The target was a type II toxin-antitoxin system death-on-curing family toxin from Weissella cibaria.

Target sequence: MSQVKYLTAAEVLHLNETAIATLGGGNAGVQSPRAFDVVITQPQQIVFGQEMYPTIWLKAAYMMQQIVKTPVFVDGSKRTAMLVVQTFLTANGYDPRQIFLKMYRRLRLK

Starting nanobody, numbered sequentially along the chain: QVQLQESGGGLVQAGGSLRLSCAASGHTSSIYLMGWFRQAPGKEREFVGAIFRIISSTSYADSVKDRFTISRDNAKNTVYLEMNNLKPEDTAVYYCAANTSLLGLFSSEDGYNYWGQGTQVTVSS

In silico complex, binder last:
Amino acid sequence: MSQVKYLTAAEVLHLNETAIATLGGGNAGVQSPRAFDVVITQPQQIVFGQEMYPTIWLKAAYMMQQIVKTPVFVDGSKRTAMLVVQTFLTANGYDPRQIFLKMYRRLRLK
Amino acid sequence: QVQLQESGGGLVQAGGSLRLSCAASGHTSSIYLMGWFRQAPGKEREFVGAIFRIISSTSYADSVKDRFTISRDNAKNTVYLEMNNLKPEDTAVYYCAANTSLLGLFSSEDGYNYWGQGTQVTVSS
């Protein structure tokens, strides 16, 4: 049985740094340490023996929503969210291209 | 702005092992992931495996799973392909590739925007 590969705090922060580097401006870093911790820990939460987010897609959707809707990072939230989701899905053997496009279009309305 | 140089190719007997290296230079901080591809004579170039620069994750083609291992040394901006239990069908030119665009799939050629020149691996029976 395959175990989900979750991203660590250091890995997610480095994806924010990467997003800022490609923007050509802005400041990398965590704005809300509490919100950041939630992004890292909530997708893997198990309560009473049940996963709170039982599919890879629900885990990815949660992380995207949290990063975009909450001031987790100083700058680069949308690009960071997309990198996090793409990296997470890819690392777990999923093809992110179709779902990546769907997630991007849903976030554009913001 | 990124240059990739493969090394370590050569002739090896079936069942043997070989280690390829890919040194990256230039704007290496922009690299999201590094991939290995190979092209046998008369065939399409195919995905071998990939490693992310910033997370502890690798992915492999089914044909090489459990025989090939990718690792990295970020201080040297180098990735390695350790090939074990080599078979004649592993004979190919092996290419290193880098993704700096933040878009694309790690297992597809179009997910990579920089490529090395390739190194020949020949497995004799």

All structures and binding outcomes here were computed from modeled interfaces, so they are predictions rather than measurements.

## Step 1

Binder Ile54, in CDR2, lay against the target's helical residues His14 and Leu15. Ile54 to Val was a probable wash for binding, and the starting design remained the parent. The variant could not be placed reliably, so the effect of the shorter side chain on those contacts was unclear.

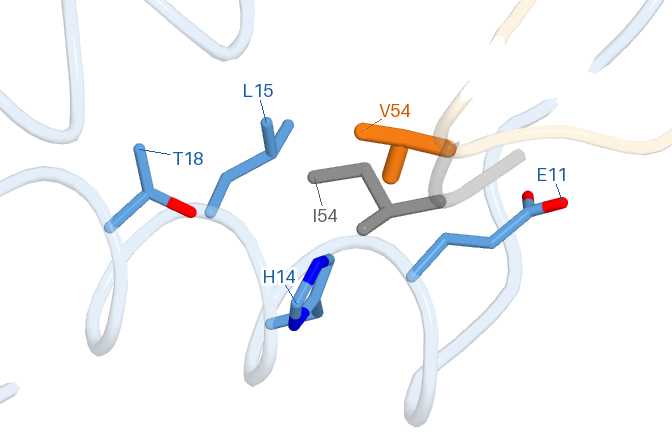
Ile54 to Val near target Glu11, His14, Leu15 and Thr18, with the old side chain gray, the new one orange and target residues blue. In every panel, a dashed line is a polar contact in that particular model; the discussion ignores those that don't recur across predictions.

## Step 2

The binder edits were Ile54 to Leu, against target His14 and Leu15, and Ser101 to Thr, at a CDR3 position without stable contact. Relative to the parent, they made the predicted interaction much stronger, and this design became the parent.

Leu54 kept those contacts, reached target Thr18 and hydrogen-bonded to His14 through its backbone. Thr101 grazed target Gln86, while binder Leu102 gained contact with target Thr90 and binder Phe106 with target Gly93. Leucine's branching may have suited the helix better, but neither edit was tested alone.

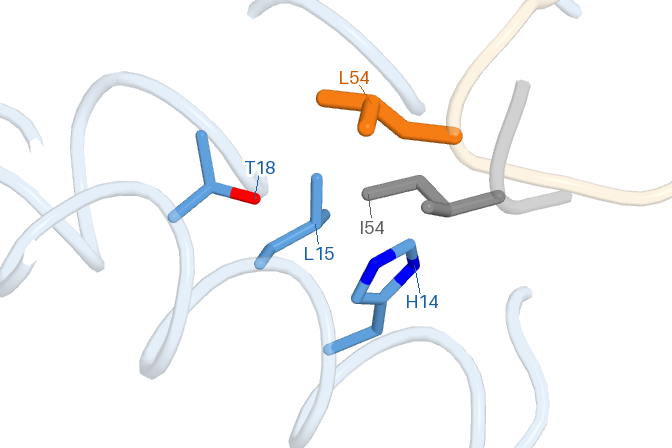
Ile54 to Leu beside target His14, Leu15 and Thr18.

## Step 3

This step combined Ser56 to Asn and Leu103 to Pro. The backbone of binder Ser56 hydrogen-bonded to target Glu11, and binder Leu103 rested on target Arg97. The model indicated severely impaired binding, and the parent stayed. No dependable pose emerged. Proline may have distorted CDR3, though Asn56 could also have contributed.

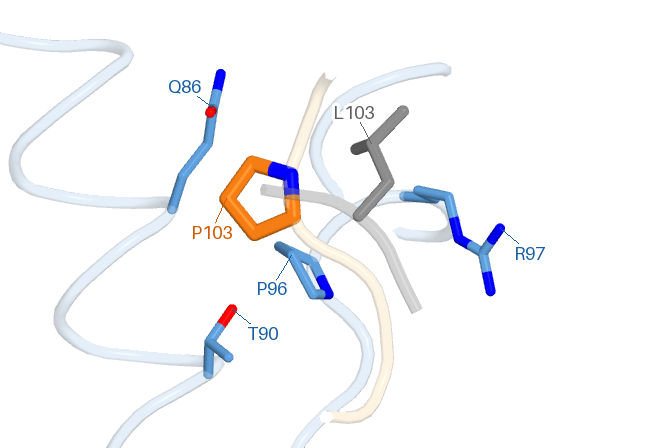
Leu103 to Pro near target Gln86, Thr90, Pro96 and Arg97.

## Step 4

Binder Ser57 skimmed target Lys5 and Ala91, and binder Leu105 leaned on the target loop at Tyr94 and Asp95. Ser57 to His with Leu105 to Asp sharply reduced predicted binding, and both edits were dropped. The pose was uncertain. A carboxylate near target Asp95 might have been repelled, but its effect could not be separated from the histidine's.

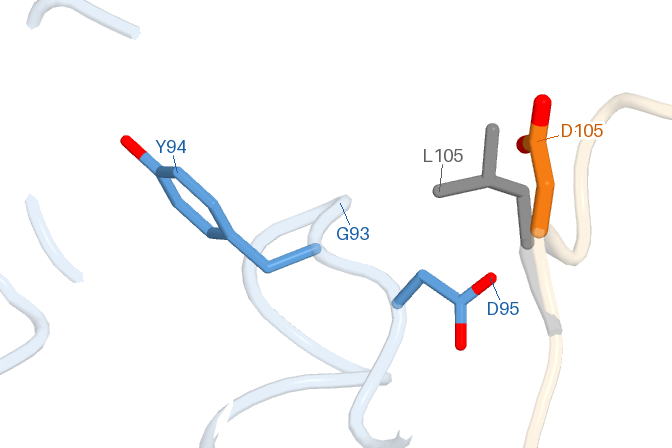
Leu105 to Asp, laid onto the parent's pose, near target Gly93, Tyr94 and Asp95.

## Step 5

Binder Leu54 covered target His14, Leu15 and Thr18. With Leu54 to Phe, affinity was expected to decrease, so leucine stayed. Phe54 still met His14 and Thr18 but lost Leu15 and the backbone hydrogen bond to His14. The flat ring probably fitted this helical surface less closely than leucine.

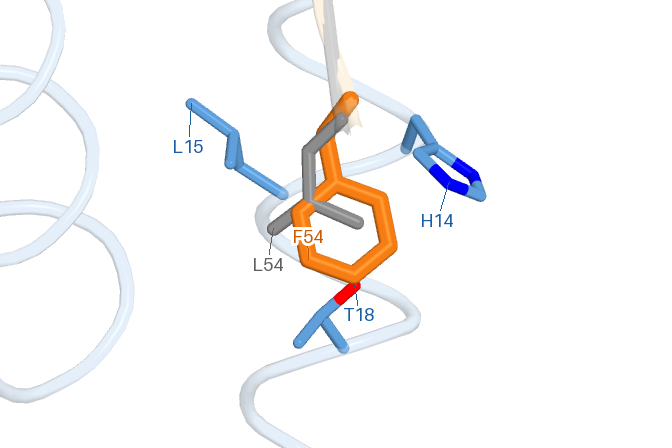
Leu54 to Phe beside target His14, Leu15 and Thr18.

## Step 6

Binder Leu102 sat against target Gln86, Thr87 and Thr90, with its backbone hydrogen-bonded to Gln86. Leu102 to Val was a probable major impairment and was discarded. The model found no convincing pose. Valine is shorter and branches next to the backbone, so it may have been the wrong shape to span these helical residues.

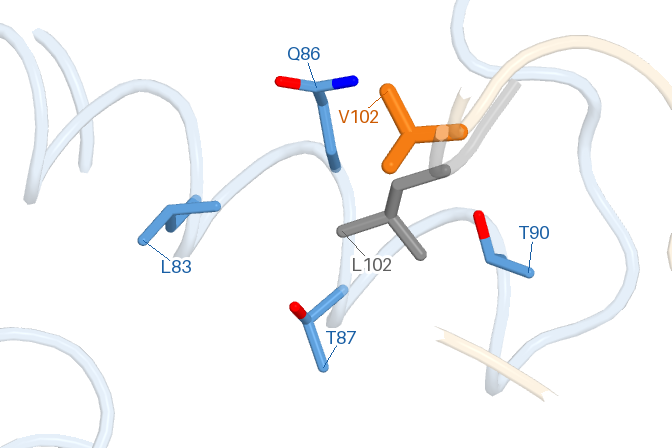
Leu102 to Val, laid onto the parent's pose, near target Leu83, Gln86, Thr87 and Thr90.

## Step 7

Leu103 to Glu put a negative charge where the binder touched target Arg97. Relative to the parent, it made the modeled interaction much weaker and was not kept. Glu103 still lay against Arg97 but formed no salt bridge, and neighboring Leu102 lost its backbone hydrogen bond to target Gln86. Nonpolar contact with the arginine apparently served better than an opposite charge.

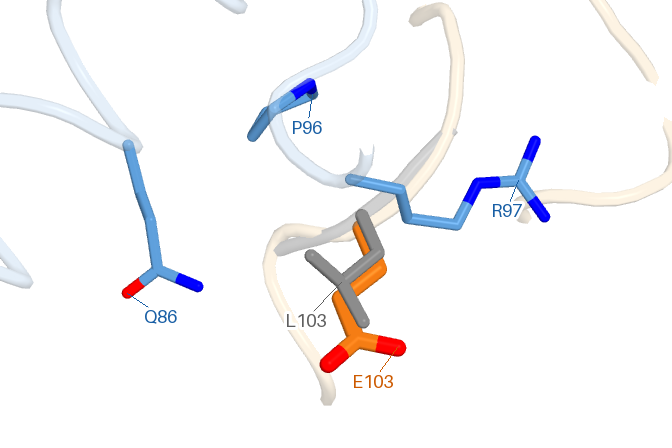
Leu103 to Glu near target Gln86, Pro96 and Arg97.

## Step 8

The binder edits were Ser57 to Arg and Thr58 to Ile. Both old residues lightly touched target Lys5, and Ser57 also brushed Ala91. The model reported impaired binding, leaving the parent unchanged.

Arg57 formed a salt bridge with target Glu11 and a hydrogen bond to the backbone of target Tyr6. However, Ile58 made no lasting contact, and binder Ile55 came off target Leu7. The new polar bonds may not have repaid the lost hydrophobic packing.

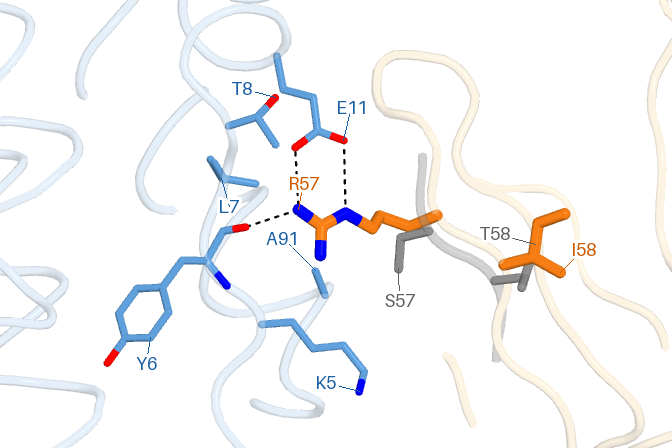
Ser57 to Arg and Thr58 to Ile near target Lys5, Tyr6, Leu7, Thr8, Glu11 and Ala91.

## Step 9

Leu105 to Gly removed the binder side chain lying on target Tyr94 and Asp95. It greatly reduced computed binding and was set aside.

Gly105 only grazed target Thr90, Tyr94, Asp95 and Pro96. Binder Tyr32 gained hydrogen bonds to target Thr87, and binder Asp110 a salt bridge with target Arg97. Meanwhile binder Ile55, Ser56 and Leu102 lost their packing or bonding with target Leu7, Glu11 and Gln86, respectively. Glycine may have loosened CDR3 enough to unsettle the wider interface.

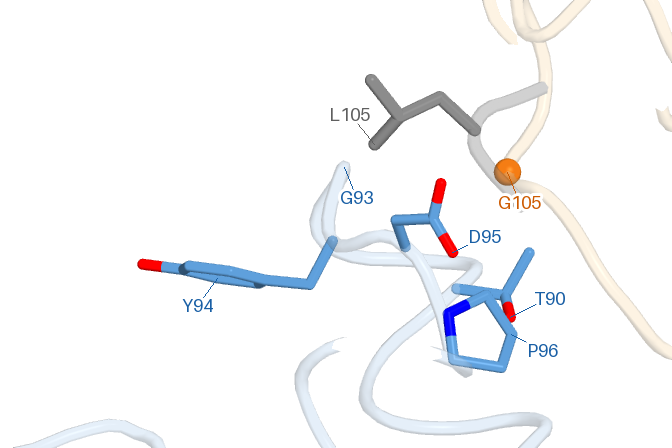
Leu105 to Gly near target Thr90, Gly93, Tyr94, Asp95 and Pro96.

## Step 10

Binder Tyr32, in CDR1, touched target Leu83, and the backbone of binder Gly104 hydrogen-bonded to target Asp95. With Tyr32 to Ser and Gly104 to Pro, affinity was expected to fall steeply, and the parent stood. No reliable pose was obtained. Serine removed the aromatic ring, while proline restricted the backbone and lacked an amide hydrogen; either could have been responsible.

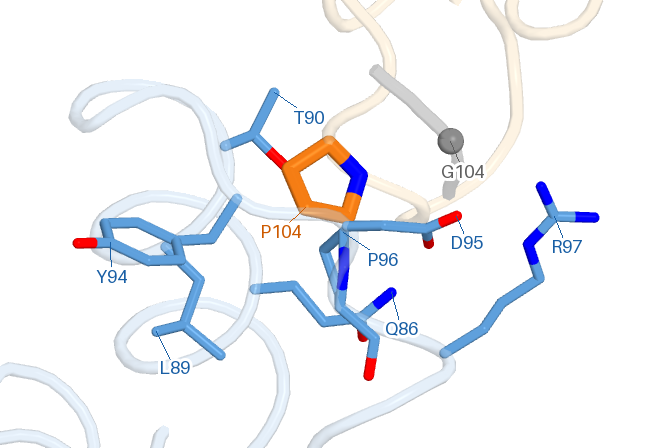
Gly104 to Pro, laid onto the parent's pose, near target Gln86, Leu89, Thr90 and Tyr94 through Arg97.

## Step 11

Thr58 to Arg changed a binder residue just reaching target Lys5, and Gly104 to Leu changed the one bonded to target Asp95. Together they were a probable severe impairment, and neither was kept. The binder's placement was unresolved. Leucine may have crowded a spot suited to glycine, or arginine may have been repelled by Lys5.

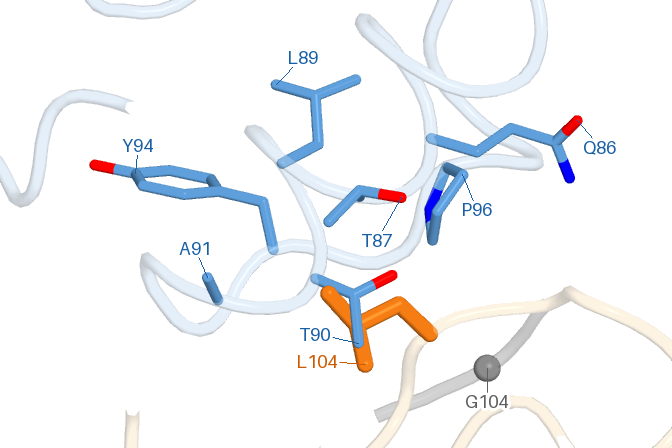
Gly104 to Leu, laid onto the parent's pose, near target Gln86, Thr87, Leu89, Thr90, Ala91, Tyr94 and Pro96.

## Step 12

Leu102 to Phe enlarged the binder side chain on target Gln86, Thr87 and Thr90. Relative to the parent, the predicted interaction was far weaker, so Leu102 stayed. There was no trustworthy pose. Since the smaller valine had also fared badly, this site appeared to select for leucine's size and shape, beyond hydrophobicity alone.

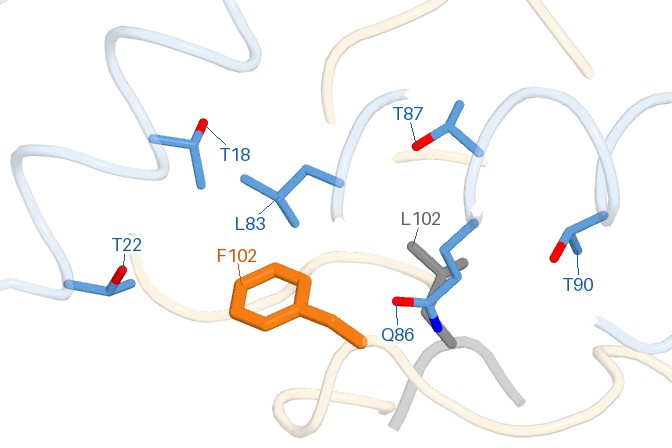
Leu102 to Phe near target Thr18, Thr22, Leu83, Gln86, Thr87 and Thr90.

## Step 13

This step paired Tyr32 to His with Phe52 to Leu. Binder Tyr32 contacted target Leu83, and binder Phe52 covered target Thr90 and Ala91. Modeled binding was heavily impaired, and the pair was dropped.

Leu52 retained both partners, but His32 had no stable contact. In CDR2, Ile55 left target Leu7 and Ser56 lost its bond to target Glu11. Histidine may have been too polar for Leu83, or the smaller Leu52 may have supported CDR2 poorly.

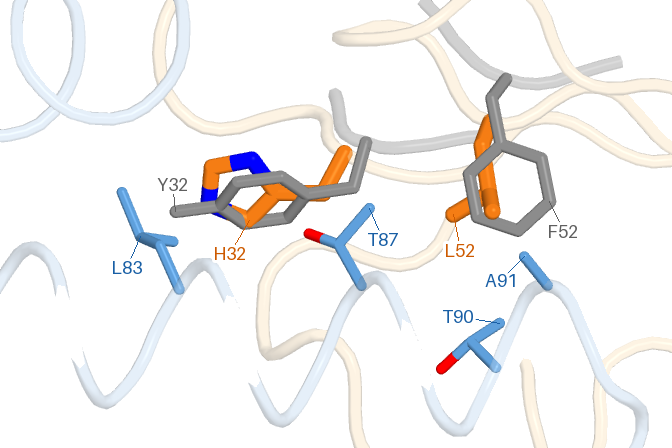
Phe52 to Leu and Tyr32 to His near target Leu83, Thr87, Thr90 and Ala91.

## Step 14

Binder Leu54 spanned target His14, Leu15 and Thr18, and binder Gly104 bonded to target Asp95. Leu54 to Val with Gly104 to Ser reduced predicted binding substantially, and the parent was retained.

The pose shifted. Val54 lost Thr18 and the backbone bond to His14, while Ser104 touched and bonded to target Gln86 instead of Asp95. CDR1 gained contacts with target Leu15, Ala21 and Thr87, but CDR2 lost contacts with Leu7, Glu11 and Ala91. Shorter reach at binder position 54 or added bulk at 104 could have caused the shift.

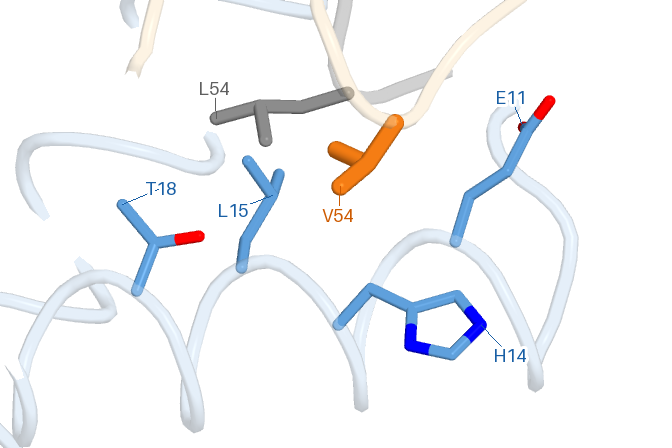
Leu54 to Val beside target Glu11, His14, Leu15 and Thr18.

## Step 15

Ser56 to Asp was combined with Leu103 to Pro, at the binder positions meeting target Glu11 and Arg97, respectively. Affinity was expected to drop markedly, and neither edit was carried forward. The pose was again uncertain. Proline was shared with step 3 and was a plausible cause, though Asp56 may also have been repelled by Glu11.

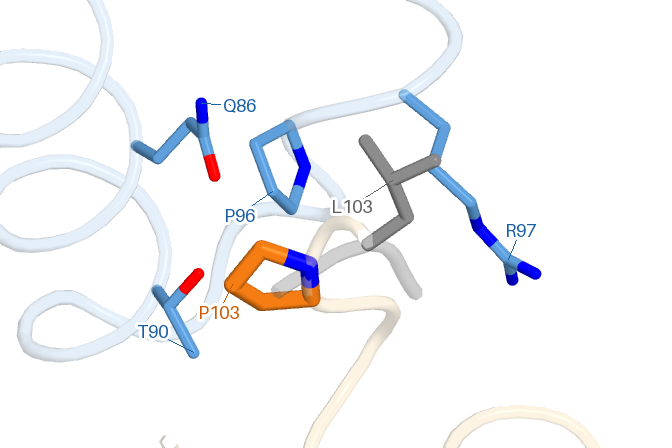
Leu103 to Pro near target Gln86, Thr90, Pro96 and Arg97.

## Step 16

Tyr32 to Phe removed the hydroxyl from the binder ring touching target Leu83. It was a probable improvement, and the variant became the parent. Phe32 kept the same contact. The hydroxyl had made no steady bond to the target in the previous parent, so a wholly nonpolar ring may have been easier to bury against leucine.

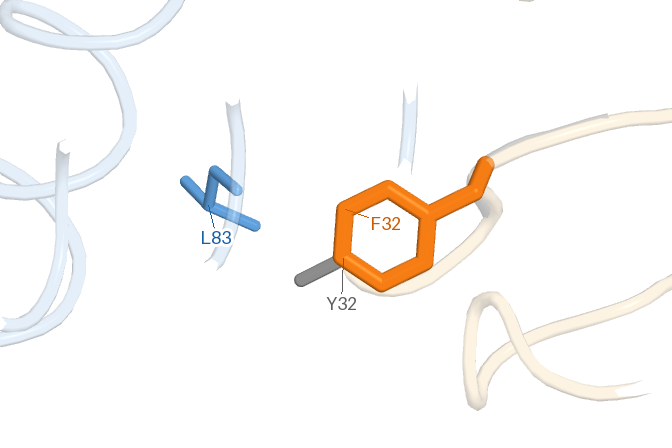
Tyr32 to Phe beside target Leu83.

## Step 17

The binder edits were Leu33 to Ile, at a CDR1 position without steady contact, and Leu105 to Val, against target Tyr94 and Asp95. Relative to the parent, they made the predicted interaction stronger, and both were carried forward.

Ile33 just reached target Thr90, and Val105 lightly touched target Gly93 and Asp95. These faint contacts did not explain the gain. Branching near the backbone may have steadied the loops, but neither edit was isolated.

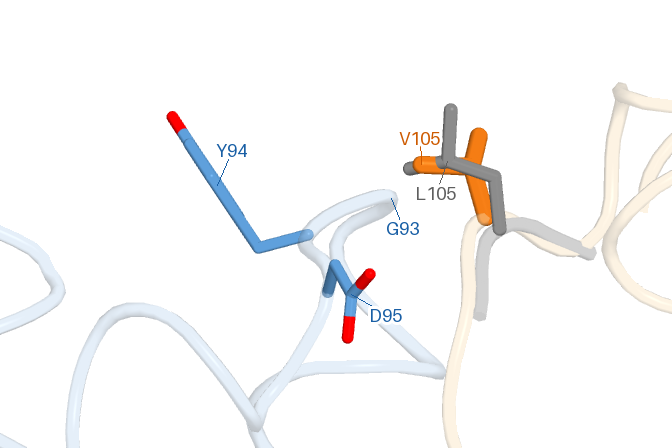
Leu105 to Val near target Gly93, Tyr94 and Asp95.

## Step 18

Binder Ser57 now rested on target Lys5. For Ser57 to Pro, the model gave greatly impaired binding, and serine stayed. Pro57 met target Ala91 instead, and binder Ser56 gained a hydrogen bond to target Glu11. However, binder Leu103 and Phe106 lost target Pro96 and Gly93, respectively. Proline may have reshaped CDR2 and tilted CDR3 away.

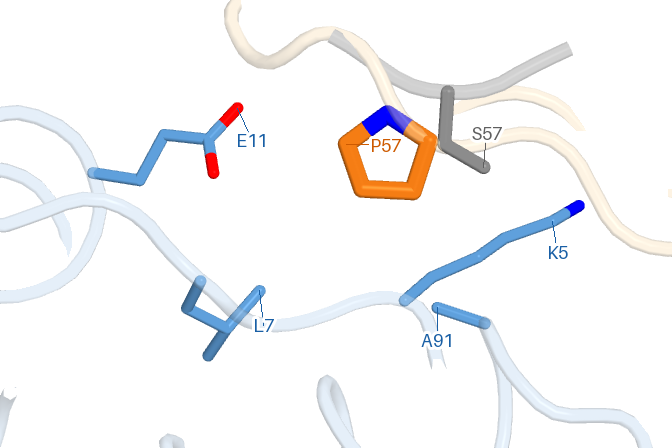
Ser57 to Pro near target Lys5, Leu7, Glu11 and Ala91.

## Final design

The best design came from step 17. It had a confidently modeled interface and was predicted to bind far better than the start, carrying Tyr32 to Phe, Leu33 to Ile, Ile54 to Leu, Ser101 to Thr and Leu105 to Val.

Final sequence: QVQLQESGGGLVQAGGSLRLSCAASGHTSSIFIMGWFRQAPGKEREFVGAIFRLISSTSYADSVKDRFTISRDNAKNTVYLEMNNLKPEDTAVYYCAANTTLLGVFSSEDGYNYWGQGTQVTVSS

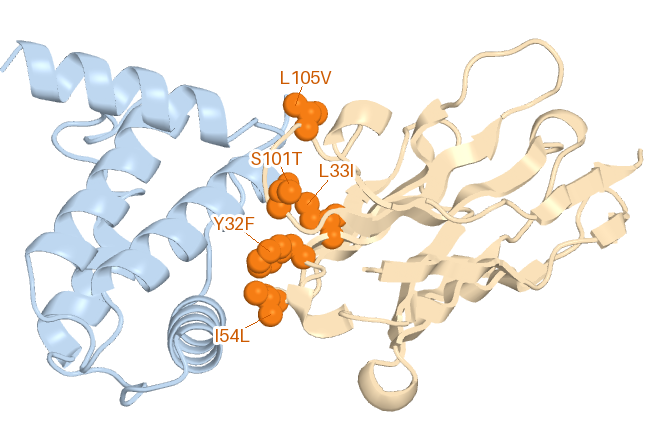
The final complex, with the target pale blue, the binder pale orange and side chains differing from the start as orange spheres.

## What the target wanted

The predictions favored closely fitted nonpolar side chains on the target's helices. Binder Leu54 covered target His14, Leu15 and Thr18, and binder Leu102 covered Gln86, Thr87 and Thr90. Binder Ile55 lay on target Leu7, Glu11 and Thr87. Among the binder's aromatics, Phe32 met target Leu83, Phe52 met Thr90 and Ala91, and Phe106 met Thr90 and Gly93.

The final hydrogen bonds used the binder's backbone: Ser56 to target Glu11, Thr101 and Leu102 to target Gln86, and Gly104 to target Asp95. The models also preferred binder leucine at 103, against target Pro96 and Arg97, a compact nonpolar side chain at 105 and serine at 57.

The predictions argued against phenylalanine at binder position 54, resizing Leu102, glutamate at 103, glycine at 105 and proline at 57. Every variant replacing Gly104 or adding proline to CDR3 also scored poorly, though always with a second edit. New salt bridges did not rescue designs that lost existing packing.